Antibody Fv design against a winged helix-turn-helix transcriptional regulator

The target is a winged helix-turn-helix transcriptional regulator from Candidatus Methanarcanum hacksteinii.

Target sequence (residues written without a prefix): MELPATRSIHEGLDFEIVNKMESNPKITRTELASDLGVAESTISNHISSLIADGYIAREGSKKTGVWVILRK

Starting Fv (heavy chain H:, light chain L:, each numbered sequentially): VH: EVQLVESGGGLVQPGGSLRLSCAASGFTLSNYWTHWVRQAPGKGLEWVGLIIRSIGKTIYDPKFQDRATISADNSKNTAYLQMNSLRAEDTAVYYCARQLSGRFDYWGQGTLVTVSS VL: DIQMTQSPSSLSASVGDRVTITCRASRDILDLLNWYQQKPGKAPKVLIYYADQLEEGVPSRFSGSGSGTDYTLTISSLQPEDFATYYCLQTFVTSVTFGQGTKVEIK

In silico complex, binder last:
């Protein structure tokens, strides 16, 4: 677990992304974009930030990686 | 002051085993991801694996999966790398590093493991 | 896992030169790319994270750029203390991968 300056993920798009990942750890960025009604680039930017801030991790094989929720 | 210190390196025969230690001071080890990285003499950096204490998980490069074990002892604020079935190609300086916000911000000085028959 | 290909393997440059080192990932790593400097006998030291964020205390002559699969480290005016080997690292997946390194030699 990392000790960053923490932002809340109990609301907003980050919250929605994390919930979807928790329910479906193999969800793709394309599926997230479709499910949440946003551009795929918006999903990618949020995912990068969530990984960098220690909220989620990508664990995985090259093609079949899974999302891991580290904290909410 | 944040510090990581590796120890336990030395000379070992092929087929042998070694346990390396990574002692942390100035921070609580279990609050961070701890990585092990090695570097053979004159060669590049090679990732060995990591421990994520918050979810009880260890992850290894596949080439070490069956002969490396990473663990930690929170009461000693120390992480460990156990390597078995050592070969000459495992000769390297072994580093531990902590991960903060997607980067390795602190590294130990390294400990040399020499595997020689 | 994700392959990281670094180029060049080595280079020689004069003090004051602009130096560019590239790193290519085998797939999109969403800007989760670090650059490290390593001097002989020492542990690596992070220079850049998240592709273009300068680590605190690192001189501003170092900068990072790129996105997707192609990333670049630039040293705008090479100094004598920049003699070192440089590595990129992807941190998009937990099985992180280093590039093979670029040795920078200074005359």
């Amino acid at each position: 677990m990392e000790l960053p300056a923490t932002r809340s993920i109990h609301e907003g798009l980050d919250f929605e992304i994390v919930n979807k990942m928790e329910s479906n750890p193999k969800i793709t960025r394309t599926e997230l974009a479709s499910d949440l009604g946003v551009a795929e680039s918006t999903i990618s930017n949020h995912i990068s930030s969530l990984i960098a801030d220690g909220y989620i991790a990508r664990e995985g094989s090259k093609k079949t990686g899974v999302w891991v929720i580290l904290r909410k | 002051e944040v510090q990581l210190v590796e120890s336990g390196g030395g000379l070992v025969q092929p087929g042998g085993s070694l346990r390396l230690s990574c002692a942390a001071s100035g921070f609580t080890l279990s609050n961070y991801w701890t990585h092990w990285v090695r570097q053979a003499p004159g060669k590049g950096l090679e990732w060995v694996g990591l421990i994520i204490r918050s979810i009880g998980k260890t992850i290894y490069d596949p080439k070490f999966q069956d002969r490396a074990t990473i663990s930690a002892d929170n009461s000693k604020n120390t992480a460990y790398l156990q390597m078995n079935s050592l070969r000459a190609e495992d000769t390297a300086v072994y580093y531990c590093a902590r991960q903060l916000s997607g980067r390795f911000d602190y590294w130990g000085q390294g400990t040399l493991v020499t595997v020689s028959s | 896992d994700i392959q990281m290909t670094q180029s060049p393997s080595s280079l020689s440059a004069s003090v004051g030169d602009r130096v560019t080192i590239t790193c290519r990932a085998s797939r999109d790593i969403l800007d989760l790319l670090n650059w490290y400097q390593q001097k002989p006998g020492k542990a690596p030291k992070v220079l850049i994270y998240y592709a273009d964020q300068l680590e605190e205390g690192v001189p501003s002559r170092f900068s990072g750029s790129g996105s997707g699969t192609d990333y670049t480290l630039t040293i705008s005016s090479l100094q004598p203390e920049d003699f070192a080997t440089y590595y990129c690292l992807q941190t998009f997946v937990t099985s992180v991968t280093f590039g093979q390194g670029t040795k920078v030699e200074i005359k």

All structures are modeled, and the effects on binding are estimates that no experiment has tested.

Step 1 replaces S with E at position H:101, and predicted affinity is far lower. The serine only grazes target E2 and A52, and the variant cannot be placed reliably on the target. A negative charge near E2 may be unfavorable.

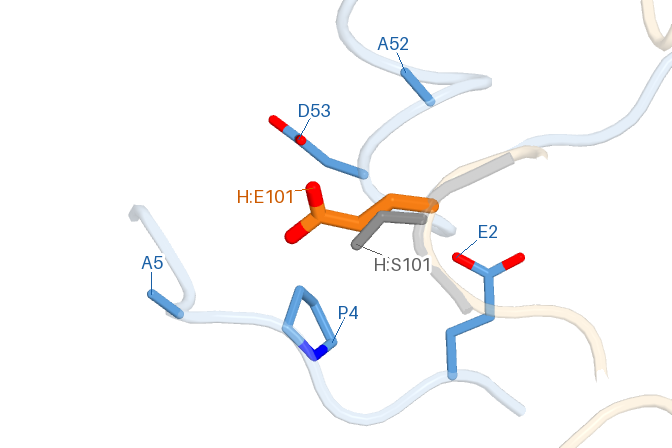
S to E at H:101, overlaid on the earlier pose, with the old side chain gray, the new one orange and target residues including E2 and A52 blue. Throughout, dashed lines are the polar contacts of just the one model drawn; a bond that most other predictions lack is treated as absent in the text.

Step 2, V to D at position L:93, gives lower predicted affinity than the starting baseline. The valine rests against target R58. Aspartate could in principle pair with that arginine, but the model is too uncertain to show what it does.

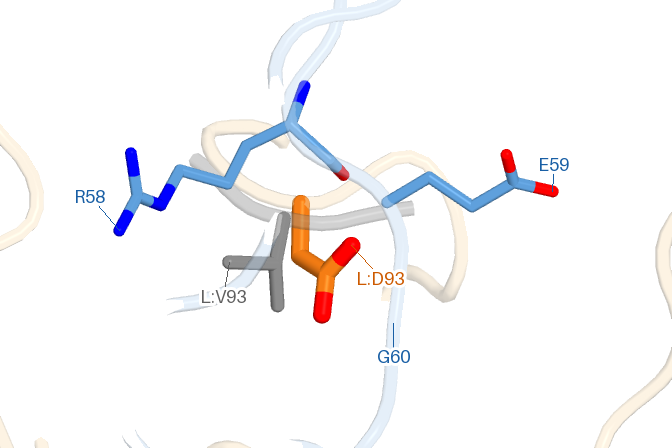
V to D at L:93, with target R58, E59 and G60.

Step 3 combines N to Q at H:31, L to I at L:32, T to I at L:91 and T to N at L:94. Predicted affinity is far lower. In the baseline, H:N31 contacts target L3, L:L32 covers I51 and A52, L:T91 brushes I51, and L:T94 makes a backbone hydrogen bond with R58. No dependable complex emerges, and no single replacement can be blamed.

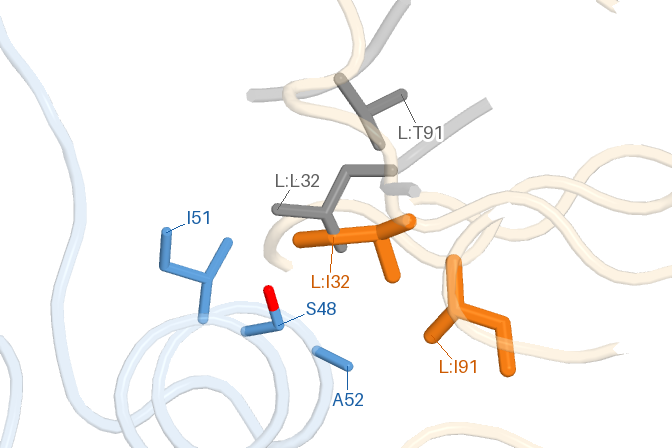
L to I at L:32 and T to I at L:91, with target S48, I51 and A52.

In step 4, D to N at position L:28 leaves predicted affinity far lower. The aspartate forms a salt bridge with target R29. Asparagine is similar in size but neutral, so the lost charge is the likely cause, although the variant's placement is uncertain.

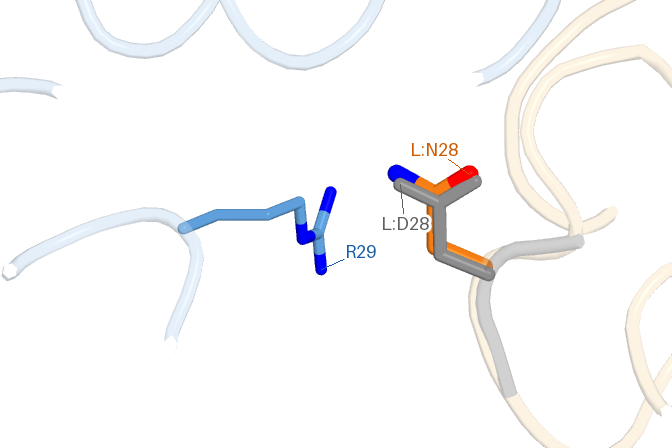
D to N at L:28, overlaid on the earlier pose beside target R29.

Step 5 changes N to W at H:31, S to A at H:54, I to T at H:55 and L to N at H:100, and predicted affinity is much lower. Beforehand, H:N31 meets target L3 and H:I55 meets L70, while H:S54 and H:L100 skim the target's N-terminus. Losing two hydrophobic side chains may matter, but there is no reliable structure to check.

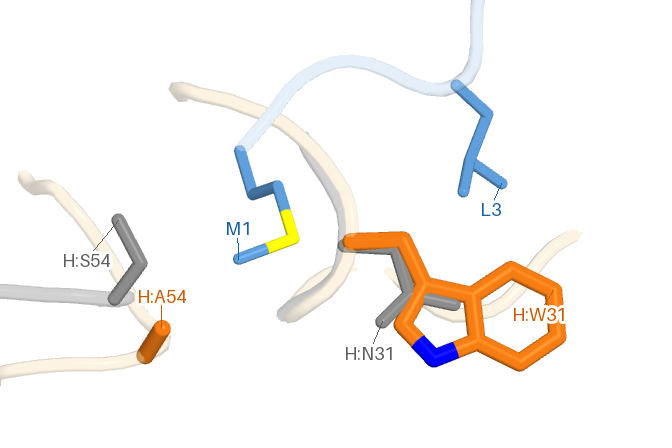
N to W at H:31 and S to A at H:54, overlaid on the earlier pose beside target M1 and L3.

Step 6 makes the replacements Q to R at H:99, F to L at H:104, T to I at L:94 and S to R at L:95. Predicted affinity is higher, and all four enter the baseline. Where glutamine had no lasting contact, H:R99 forms a salt bridge with target E2. In CDR-L3, L:I94 keeps the backbone bond to R58 and adds packing along the strand from A57 to E59. Neither H:104 nor L:95 steadily touches the target, before or after. The new charge pair and packing are plausible contributors, though neither is tested alone.

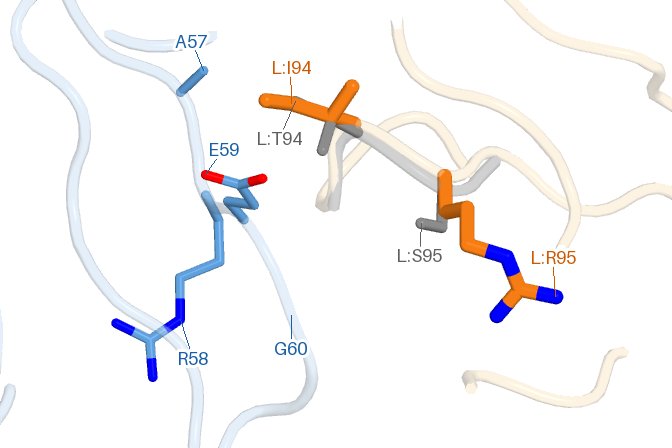
T to I at L:94 and S to R at L:95, with target A57 through G60.

Step 7 combines R to W at L:27, D to Q at L:28, F to W at L:92 and V to T at L:93, giving lower predicted affinity. L:W27 extends its reach from target K62 to K63, L:W92 adds I47 and R58, and L:T93 stays against R58. However, L:Q28 loses the salt bridge to R29, and H:K57 loses its bridge to E59. The wider packing apparently fails to compensate.

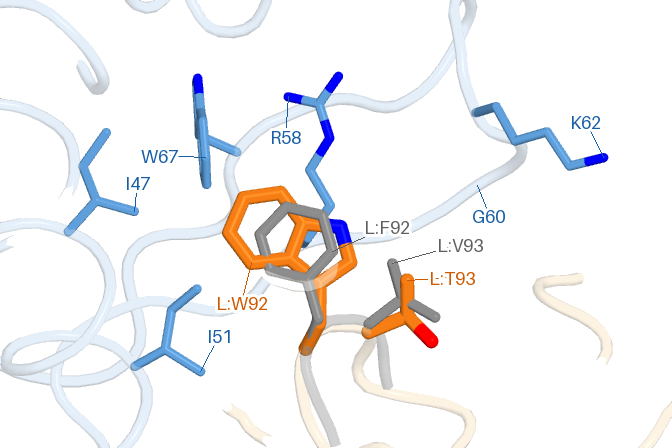
F to W at L:92 and V to T at L:93, with target I47, I51, R58 and W67.

Step 8 repeats V to D at position L:93. This time predicted affinity is higher, and the replacement is kept. Instead of simply resting on target R58, the side chain forms a salt bridge with it and a hydrogen bond to the G60 backbone. L:R95 also pairs with E59. The contrast with step 2 suggests that the replacements from step 6 help position the loop to use an aspartate.

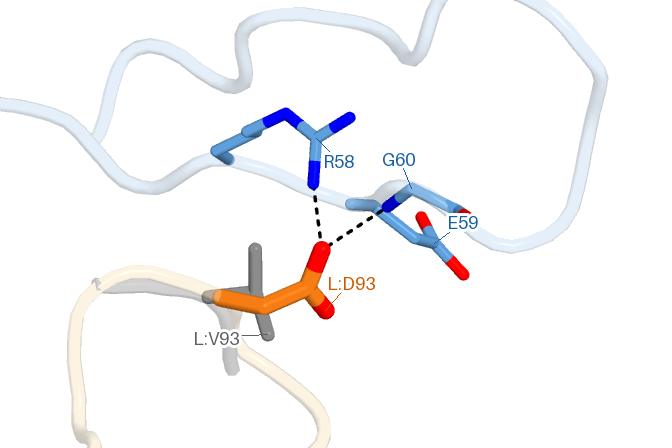
V to D at L:93, with target R58, E59 and G60.

With L to F at position L:30 in step 9, predicted affinity is far lower. Both side chains lie against target R29, S44 and I47, but the hydrogen bond from this residue's backbone to S48 disappears. The rigid ring may fit the helix surface poorly and shift CDR-L1.

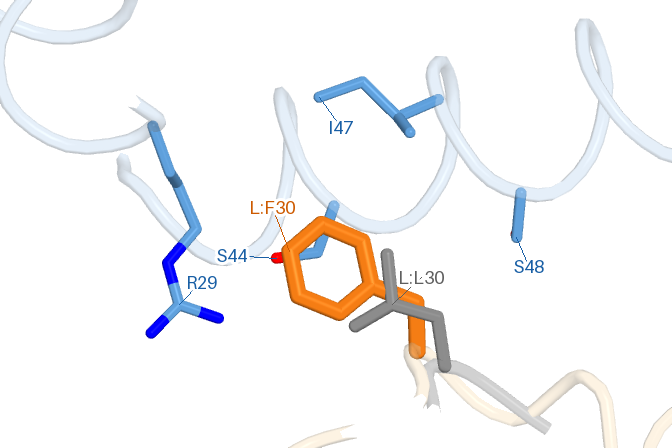
L to F at L:30, with target R29, S44, I47 and S48.

Step 10, N to D at position H:31, leaves predicted affinity essentially unchanged, and the baseline retains asparagine. It makes only glancing contact with target M1, E2 and L3 here, as aspartate does with M1 and E2, which probably explains the indifference.

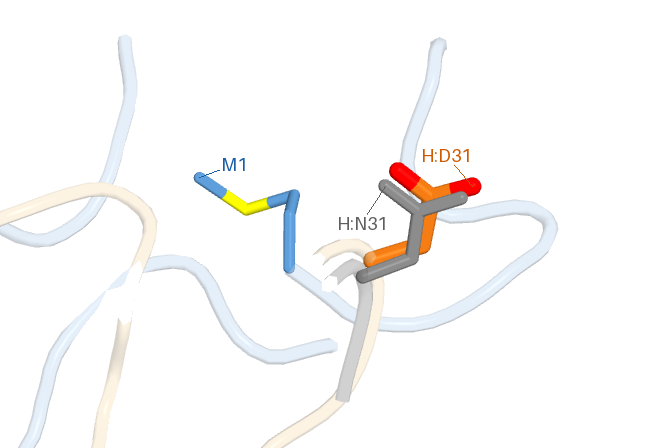
N to D at H:31, with target M1.

Step 11 tests F to W at position L:92 alone, and predicted affinity is much lower. Phenylalanine sits against target I51 and R58, and tryptophan reaches I47 and W67 as well. Meanwhile L:L30 loses contact with I47, and L:D93 loses its salt bridge to R58. The larger ring seems to gain contacts by displacing its neighbors.

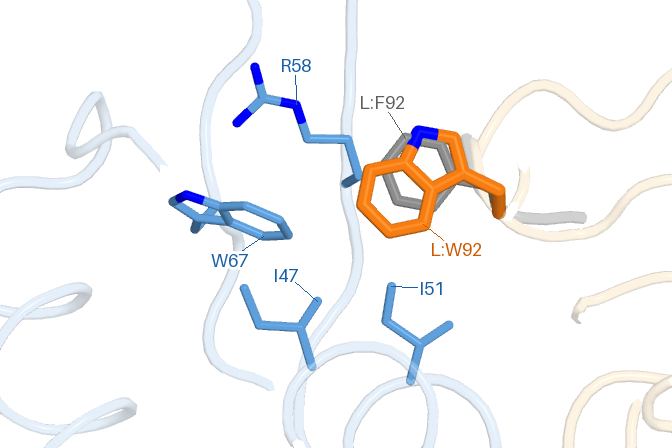
F to W at L:92, with target I47, I51, R58 and W67.

In step 12, D to E at position L:93 lowers predicted affinity. Glutamate lies against target R58 without the salt bridge or the hydrogen bond to G60, and L:R95 no longer pairs with E59. The charge is unchanged, so the extra methylene probably carries the carboxylate out of position.

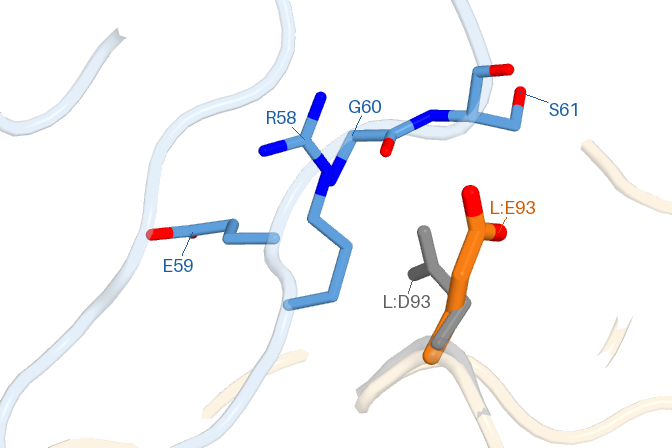
D to E at L:93, with target R58 through S61.

Step 13 changes K to Y at position H:57. Predicted affinity is higher, making this the baseline. A hydrogen bond to target E59 takes the place of lysine's salt bridge, and L:R95 also lets go of E59. Nearby, H:I52 now meets L70 and H:I59 meets E59, while L:Y50 regains a hydrogen bond to the S49 backbone. Closer seating of CDR-H2 may outweigh the lost charge pairs.

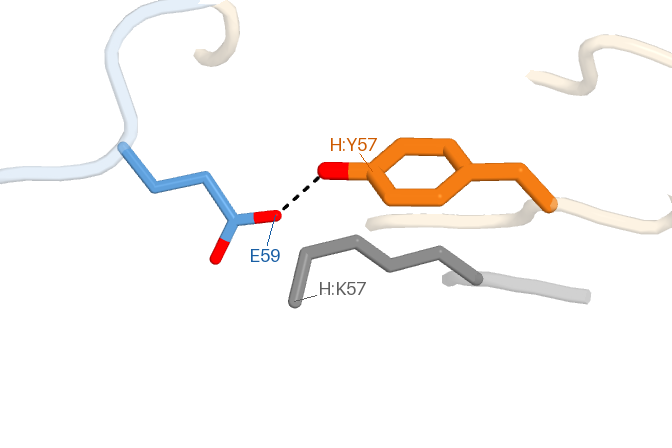
K to Y at H:57, with target E59.

Step 14 takes Y to W at position H:57, and predicted affinity comes out lower. Tryptophan leans on target V68 instead of hydrogen bonding to E59. Although L:R95 recovers its salt bridge, the packing just gained by H:I52 and H:I59 is lost, suggesting that the bulkier ring unsettles the loop.

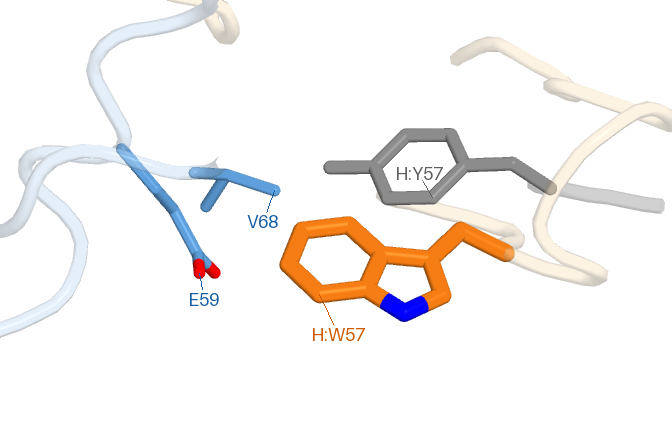
Y to W at H:57, with target E59 and V68.

Step 15 combines N to F at H:31, Y to I at H:32, L to G at L:30 and D to N at L:93, for a far lower predicted affinity. The original heavy-chain residues lie by target L3. Glycine removes the side chain covering R29, S44 and I47, and asparagine removes the charge that pairs with R58. Either loss could matter, but the complex is too uncertain to interpret.

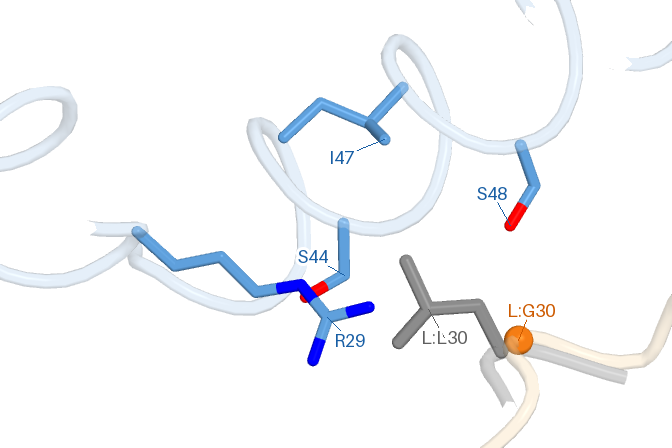
L to G at L:30, with target R29, S44, I47 and S48.

Step 16 changes N to D at H:31, I to V at H:55, Y to K at H:57 and T to V at L:91. Predicted affinity is lower. H:D31 loosens the contact with target L3, H:V55 still meets L70, and L:91 remains marginal at I51. H:K57 and L:R95 regain salt bridges to E59, but H:I59 loses its packing there and L:F92 loses W67. Undoing step 13 may account for part of the drop.

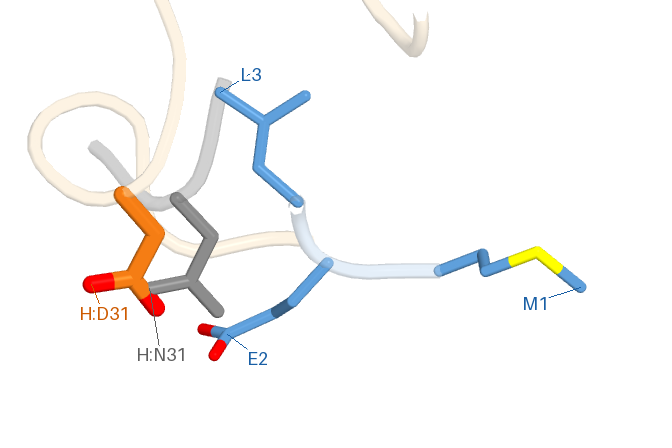
N to D at H:31, with target M1, E2 and L3.

The best design is the baseline from step 13, which carries the replacements of steps 6, 8 and 13. Its predicted affinity is far higher than that of the starting Fv, and its interface is modeled with confidence.

Final Fv: VH: EVQLVESGGGLVQPGGSLRLSCAASGFTLSNYWTHWVRQAPGKGLEWVGLIIRSIGYTIYDPKFQDRATISADNSKNTAYLQMNSLRAEDTAVYYCARRLSGRLDYWGQGTLVTVSS VL: DIQMTQSPSSLSASVGDRVTITCRASRDILDLLNWYQQKPGKAPKVLIYYADQLEEGVPSRFSGSGSGTDYTLTISSLQPEDFATYYCLQTFDIRVTFGQGTKVEIK

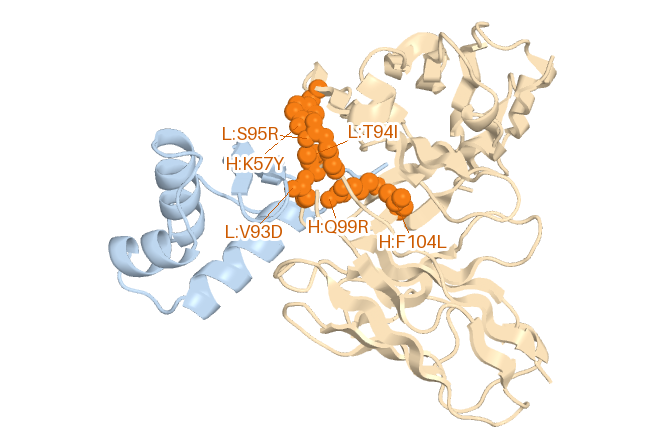
The final complex, with the target pale blue, the binder pale orange and side chains that differ from the start as orange spheres.

The predictions favor a binder that meets target R29 and R58 with aspartates at L:28 and L:93. The second helps only after the step 6 replacements, which include L:I94 along the target strand and H:R99, whose bridge to E2 is absent from the final model. Moderately sized hydrophobic groups suit the helix face, with L:L30 at S44 and I47 and L:F92 between I51, R58 and W67. On the heavy chain, tyrosine is the preferred H:57 partner for E59, with isoleucines nearby against E59 and L70.

The predictions disfavor bulkier aromatics at L:30, L:92 and H:57, a neutral amide at L:28, and glutamate at L:93 or H:101. Extra contact from one side chain is unlikely to pay when it costs its neighbors their packing or charge pairs.